Substitutions in an antibody Fv against a bacterial AIG2-like domain

The surface this antibody covers runs from a loop and helix near the target's N-terminus, across several strand residues, to a valine-bearing helix and an acidic stretch of helix and loop. The target is a bacterial gamma-glutamylcyclotransferase AIG2-like domain-containing protein. The long CDR-H3 of the Fv reaches all of these regions, while CDR-H2 lies along the acidic stretch and the light chain meets the N-terminal and valine-bearing helices.

Target sequence: MSTELLFSYGTLRQPEVQRSIFGRELDGRTDAIIGYELDFVTITDPEVVAVSGSDRHPILRPSQAPDAHVDGTVFAISTAELAAADDYEVDAYRRISVPLRSGAQAWVYVFAD

Starting Fv: VH: EVQLVESGGGLVQPGRSLRLSCTASGFTFSDYWMSWVRQAPGKGLEWVAEIRIKKNSYHTEYAESVKGRFTISRDDSKSIVYLQMNSLRTEDTALYYCTRELRFGSPFGPDYYKFMYVWGKGTTVTVSS VL: DIQMTQSPSSVSASVGDRVTITCRASQSISYFLNWYQQKPGKAPKLLIYAADKLVSGVPSRFSGSGSGTDFTLTISSLQPEDFASYFCQQWSFNTFTFGGGTKVEME

Structure prediction before any mutation:
């Protein structure tokens, strides 16, 4: 089984989330995604807006700014664990492969538009 | 209008079986995870079972109290969630709610939220000799 | 499975009182906790999600706090419509677990 690298800039960095999704705590190391920034997307689902009181959600988006980056943690997971992550993810997101500051190639979930 | 309507409750003897149905309308049923939650008379809420969507291969989860006896299923073409209840016990006596989960954000992004937002009115199951 | 210990099981209170309800998880659940209100004969209604976020339209006298294992729902000044049962709910580890509930009743 191949090892997959998954980059997280959010809640997956919490051991509780890792245990919830993968049944174990993950081994991670600090890294960054280059050429991206945190931005917002407009939510069109009226139930989400009605509950949250907001029509905005933070997302990861490409950026042309010279210093654009997002700090995070990269985790080594199995191919089966990557499939479980895809299975758990909400439909509004998709997975892409990106180079990290370290030179590693890693998966990250981005808003699918 | 988003609605969930449960049916199939009734009086049944211990050891027997009963199937509950929950008919959904007003939303794209096949996009939503669904659950059953029960409430014994004068008692609190107890989650019973969850069924996910086709993307998840219809993955199911069960409370320990019902595992092996209850089966949750769905028919996306009819917009119905079922709860097959076998080997019923007196402690299964409850009002059974069908509920639709709402999820937003991403578990792999900066925020993620999940809760039971839409509920039916429930259907009563009484297990008694 | 995660156990949720909710206390108190009931409280007698008057309009204007401050009411505090607590939930303790048997292990850390981060912010993965919701609060529901249930009035007699009605289905539960979501009040607070993600431990401290009020559903839009819920009165500001309701507040939630906590993370990890210890969580609190506070009603700062009880109103007549707040006499109801309240339930916490964890949603981590691919399951849901409700606390045992707190009945807030008129003194």

Every structure and every effect on binding described here is computed, and none is measured. Heavy- and light-chain residues carry the prefixes H: and L:, and residues without a prefix belong to the target. Numbering is sequential along each chain and follows no antibody scheme. Each mutant is compared with the baseline, meaning the best design up to that point.

1. H:W33R, in CDR-H1, is predicted to be tolerated, with no gain, so the starting Fv remains the baseline. The tryptophan rests against target Y88, whereas the arginine only grazes D87 and Y88. Elsewhere, H:Y32 picks up a hydrogen bond to D45. The aromatic contact appears dispensable, and placing a positive charge near the acidic stretch does not by itself create a salt bridge.

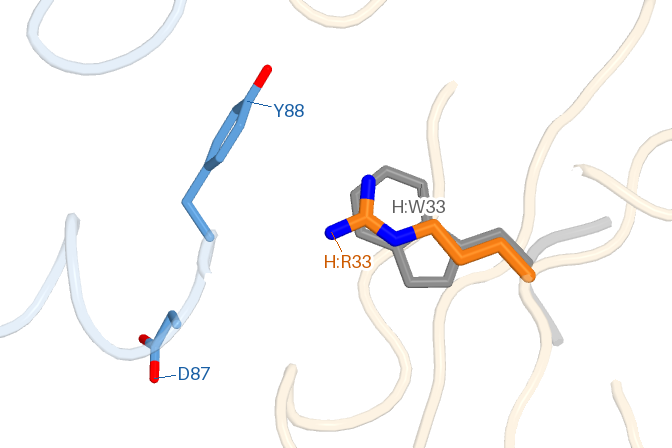
H:W33R beside target D87 and Y88, with the old side chain in gray, the new one in orange and target residues in blue. Only one of the repeated predictions is pictured each time, with dashes for its possible hydrogen bonds; the description keeps to bonds found in a majority of the models.

2. H:N56H/H:G109N gives a predicted loss and is dropped. In CDR-H2, histidine trades a hydrogen bond to the D87 backbone for simple packing. In CDR-H3, the glycine's main-chain hydrogen bond with T11 disappears, and the asparagine instead bonds to Y9 and the backbone of target Y109. A side chain here may pull the loop away from T11, although the two substitutions cannot be judged separately.

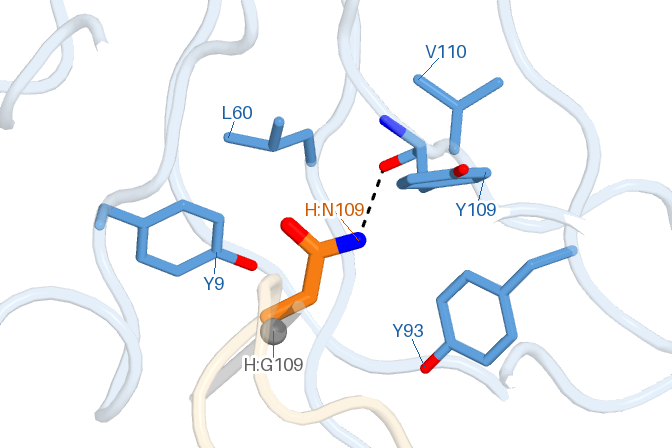
H:G109N with target Y9, L60, Y93, Y109 and V110.

3. L:S30G scores level with the baseline and is not kept. This CDR-L1 serine hydrogen-bonds to Q14, while the glycine bonds through its backbone to E16. Either the new contact compensates, or the hydroxyl contributes little.

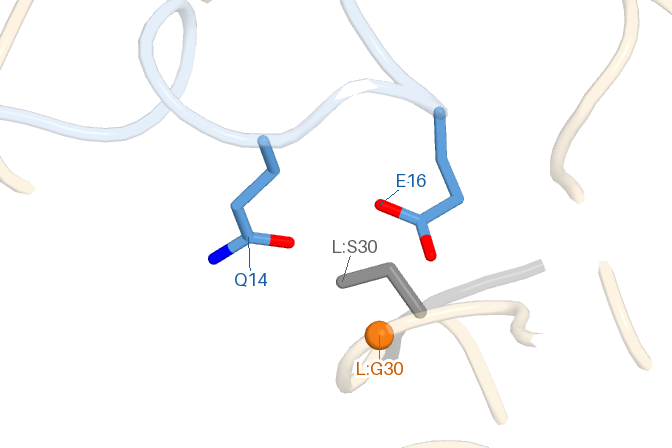
L:S30G with target Q14 and E16.

4. H:N56K leaves predicted binding about the same, and the baseline stands. The asparagine's bond to the D87 backbone gives way to lysine bonds with the backbones of D86 and E89. Meanwhile, neighbouring H:K55 loses its own E89 bond and its salt bridge with D91. The adjacent lysines seem to compete for one site.

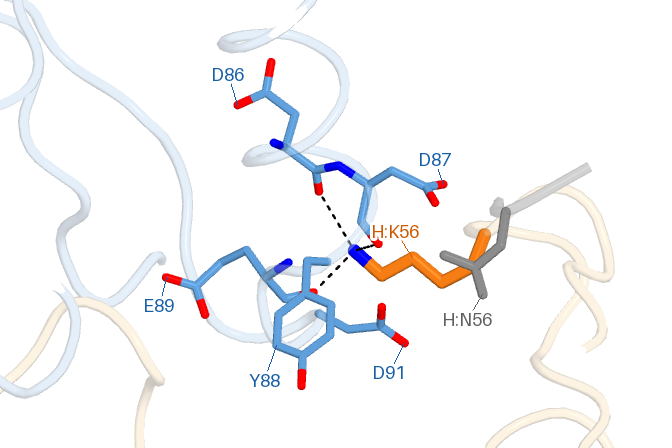
H:N56K with target D86, D87, Y88, E89 and D91.

5. H:K55Y is predicted to be neutral and is not adopted. The lysine's hydrogen bond to the E89 backbone and salt bridge with D91 are replaced by a ring lying against V90 and D91. Salt bridges pay a price for displacing water, which may be why packing can stand in for this one.

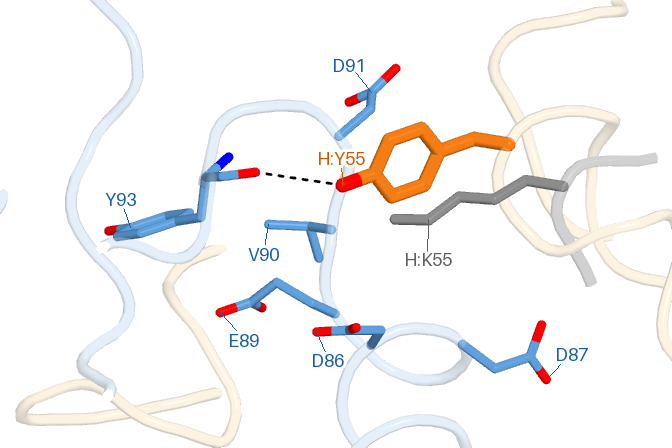
H:K55Y with target residues including E89, V90 and D91.

6. H:D111E/L:Y31Q is predicted to strengthen binding and becomes the baseline. The CDR-H3 aspartate hardly reaches the target, but glutamate, longer by a methylene, hydrogen-bonds to H57 and sits against H57 and P58. In CDR-L1, the tyrosine's contact with T11 is lost, and glutamine finds no lasting partner. The added reach is a plausible cause, but neither substitution is tested alone.

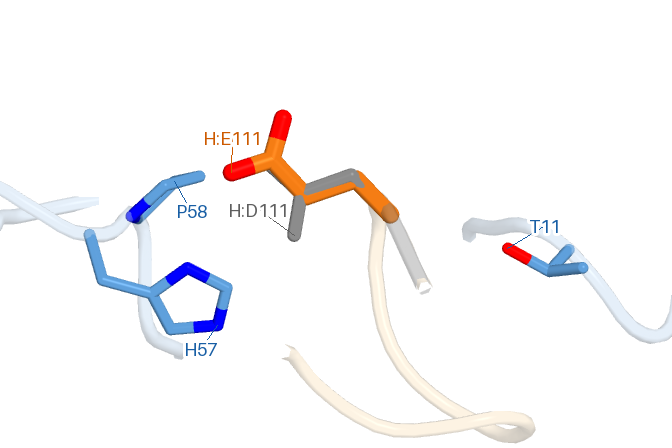
H:D111E with target T11, H57 and P58.

7. H:K55R brings no predicted change, so lysine stays. Arginine preserves the hydrogen bonds to the D86 and E89 backbones, gives up that to D87 and forms a salt bridge with D91. Lysine, arginine and tyrosine all appear to serve about equally at this position.

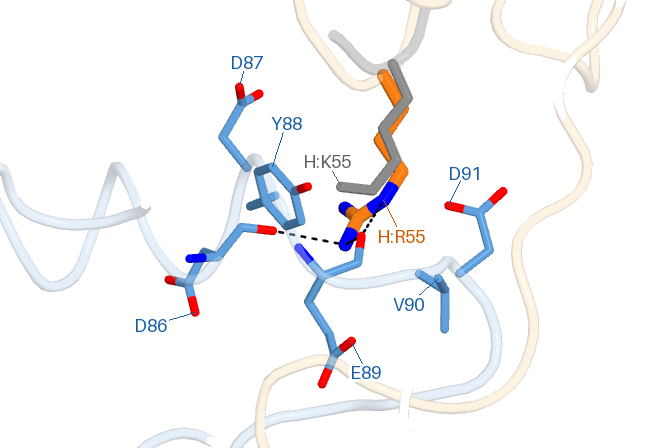
H:K55R with the target stretch from D86 to D91.

8. L:S30P is predicted to be tolerated but does not displace the baseline. Proline has neither a hydroxyl nor a backbone NH, and the serine's bonds to Q14 and E16 give way to packing against E16 and V17. Together with the glycine mutant, this suggests that the Q14 bond is optional.

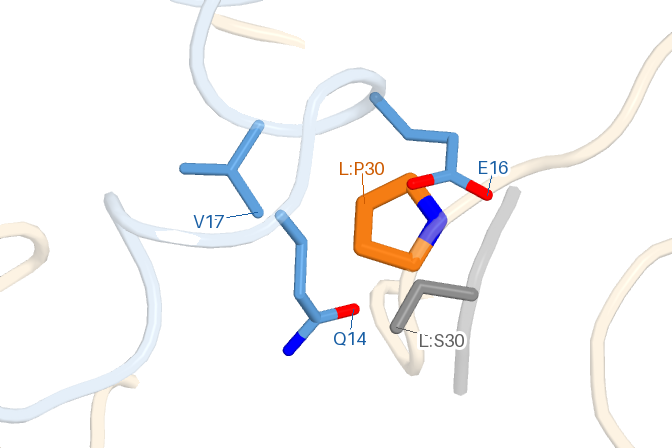
L:S30P with target Q14, E16 and V17.

9. H:S106F/H:G109T scores below the baseline and is set aside. Phenylalanine loses the serine's hydrogen bond to E89 while spreading over target Y88, E89, V90, Y93 and Y109. Threonine retains the main-chain pairing with T11 and leans on Y93. Elsewhere, H:K55 releases the D86 and D87 backbones. Added bulk may crowd this part of CDR-H3 despite the wider contact, though either substitution could be responsible.

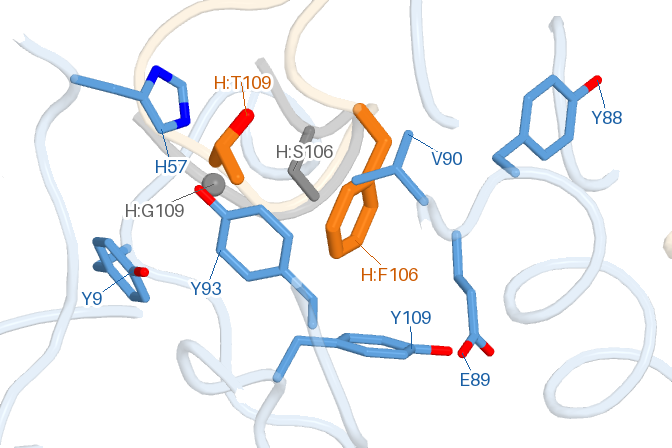
H:S106F/H:G109T with target residues including Y9, Y88, E89, Y93 and Y109.

10. H:S106G is predicted to weaken binding, and serine is retained. The serine bonds to E89 and touches Y93, and glycine keeps only a faint contact with either. Both replacements tried here remove the E89 bond, which suggests that a small hydrogen-bond donor suits this spot. Glycine may also make the loop more flexible.

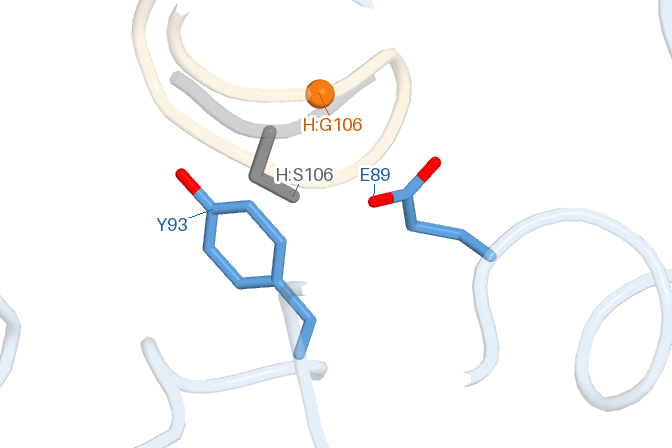
H:S106G with target E89 and Y93.

11. H:R100K scores on a par with the baseline and is not carried forward. At the base of CDR-H3, either side chain forms a salt bridge with E47. Arginine's particular shape seems unnecessary, while the need for the charge itself remains untested.

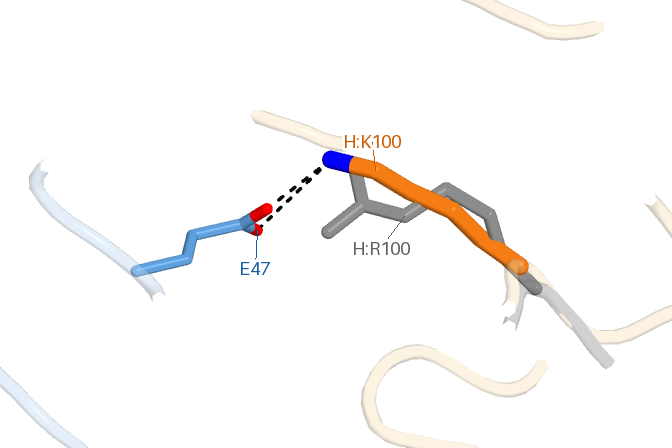
H:R100K with target E47.

12. H:G105L is predicted to be damaging and is discarded. The CDR-H3 glycine lies just within reach of H57, V90 and Y93. Leucine presses against H57, and H:E111 loses its packing on that same histidine. The new side chain may take up room that the rest of the loop needs.

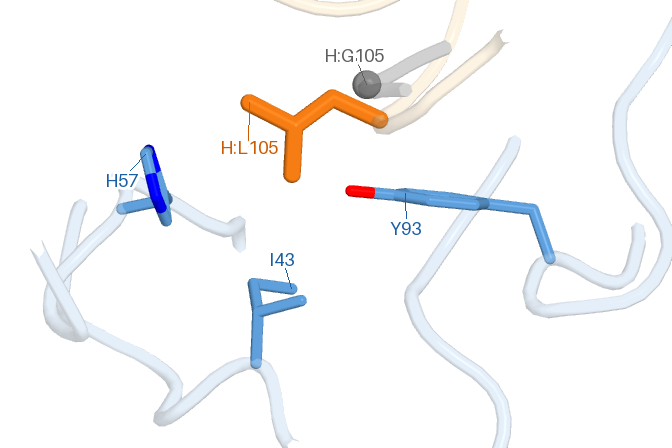
H:G105L with target I43, H57 and Y93.

13. L:S28K yields neither a predicted gain nor a loss, leaving the baseline in place. The CDR-L1 serine hydrogen-bonds to E16, whereas lysine only brushes it despite their opposite charges. As at L:S30, a polar contact on this side of the interface looks expendable.

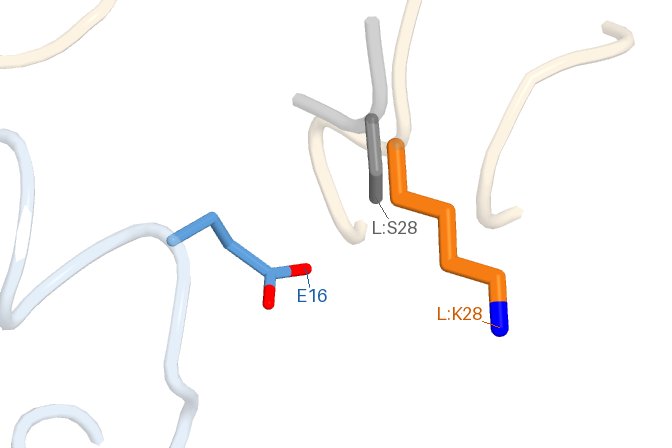
L:S28K with target E16.

14. H:F115W gives a predicted gain and joins the baseline. Late in CDR-H3, tryptophan keeps the phenylalanine's contact with V51 and adds a hydrogen bond to E47, a helical turn away. An indole offers both a nonpolar face and an NH donor, which probably suits this pairing of valine and glutamate. H:F104 also shifts its contact from S52 to I43.

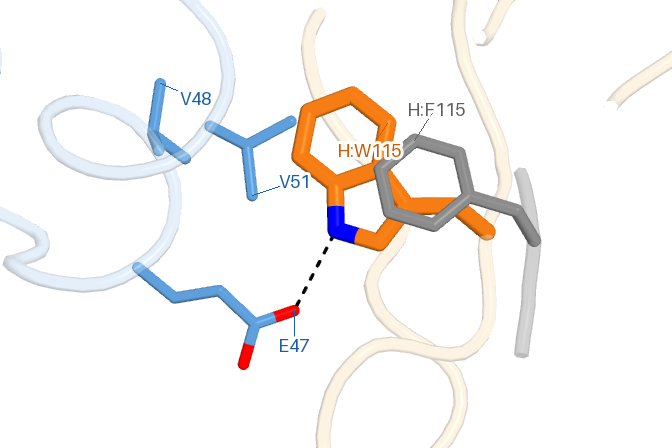
H:F115W with target E47, V48 and V51.

15. H:R52F produces a large predicted loss and is rejected. This CDR-H2 arginine scarcely meets Y88, and phenylalanine scarcely meets D87, so direct contacts do not explain the size of the effect. Around it, H:W33 leaves Y88, and both H:K55 and H:P107 lose contacts with E89. The arginine may support the neighbouring loops, or complement the acidic stretch from a distance.

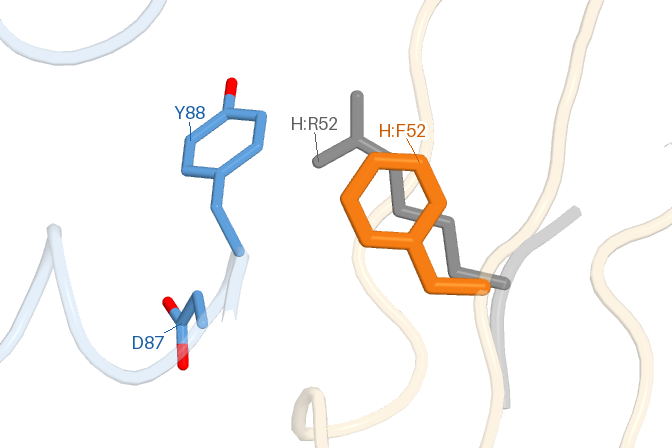
H:R52F with target D87 and Y88.

16. H:P110K is predicted to be advantageous and is carried into the baseline. Lysine retains the proline's contacts with Y9 and P58, extends to L38 and forms a main-chain hydrogen bond with T11. H:Y112 moves from Y88 to T11, and H:F108 gains contact with F22. No salt bridge appears, so the likelier explanation is the backbone NH that proline lacks, together with lysine's long aliphatic stem.

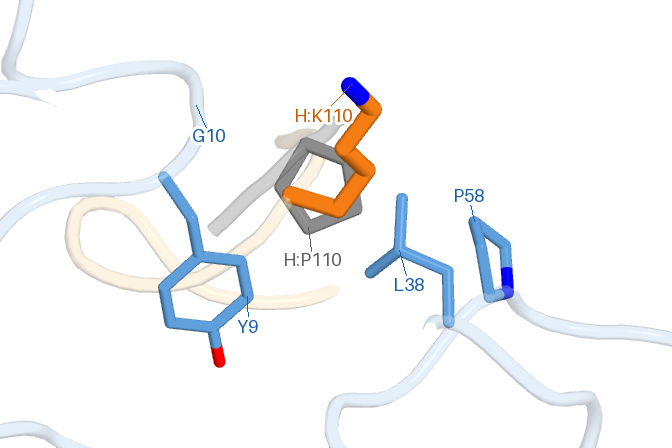
H:P110K with target Y9, G10, L38 and P58.

17. L:F32V scores below the baseline, so phenylalanine remains. The CDR-L1 ring covers V17, while the shorter valine loses that contact and only skims E16. Nearby L:S30 also stops packing against E16. Hydrophobic character alone seems insufficient without the length to reach the helix.

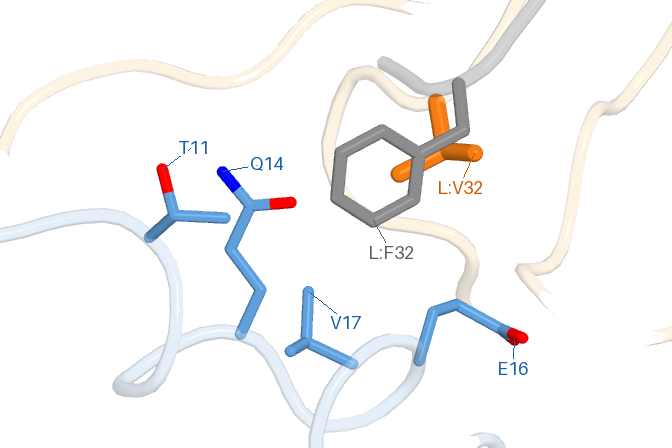
L:F32V with target T11, Q14, E16 and V17.

The best design overall is mutant 16, which carries H:P110K/H:D111E/H:F115W/L:Y31Q. It shows a large predicted gain over the starting Fv, and its interface is modelled with confidence.

Final Fv: VH: EVQLVESGGGLVQPGRSLRLSCTASGFTFSDYWMSWVRQAPGKGLEWVAEIRIKKNSYHTEYAESVKGRFTISRDDSKSIVYLQMNSLRTEDTALYYCTRELRFGSPFGKEYYKWMYVWGKGTTVTVSS VL: DIQMTQSPSSVSASVGDRVTITCRASQSISQFLNWYQQKPGKAPKLLIYAADKLVSGVPSRFSGSGSGTDFTLTISSLQPEDFASYFCQQWSFNTFTFGGGTKVEME

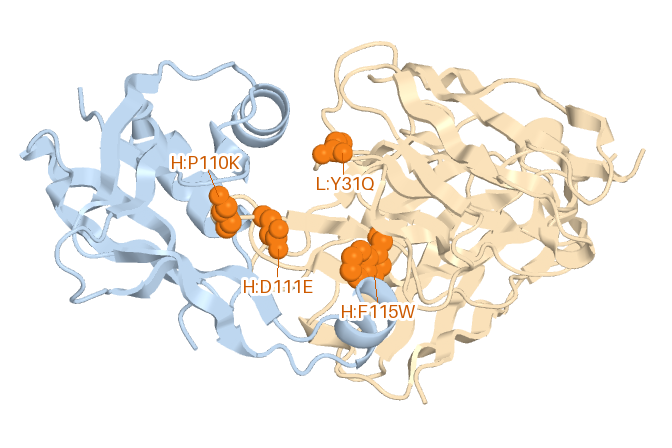
The whole final complex, with the target in pale blue, the Fv in pale orange and side chains that differ from the start as orange spheres.

The predictions favor a binder whose CDR-H3 carries the interface, with the backbone of H:G109, H:K110 and H:Y112 bonded to T11 and a long side chain at H:110 lying along Y9, L38 and P58. They also favor a small donor at H:106 for E89, and tryptophan at H:115 to engage both E47 and V51. Glutamate at H:111 is supported only in combination with L:Y31Q, and in the final model it keeps its P58 contact but not its H57 hydrogen bond. H:F108 sits among L12, I21, F22, A85 and Y109 and looks like a hydrophobic anchor, though no mutant tests it. Outside CDR-H3, the predictions favor keeping arginine at H:52 and a large nonpolar side chain at L:32 against V17.

H:33, H:55, L:28 and L:30 accept the substitutions tried, as H:56 and H:100 accept lysine, but none of these brings a predicted gain, even when it adds positive charge beside an acidic residue. The changes to avoid, by these predictions, are adding bulk around H:G105, H:S106 and H:G109, removing the H:S106 hydroxyl, shortening L:F32 and, most of all, exchanging H:R52 for phenylalanine.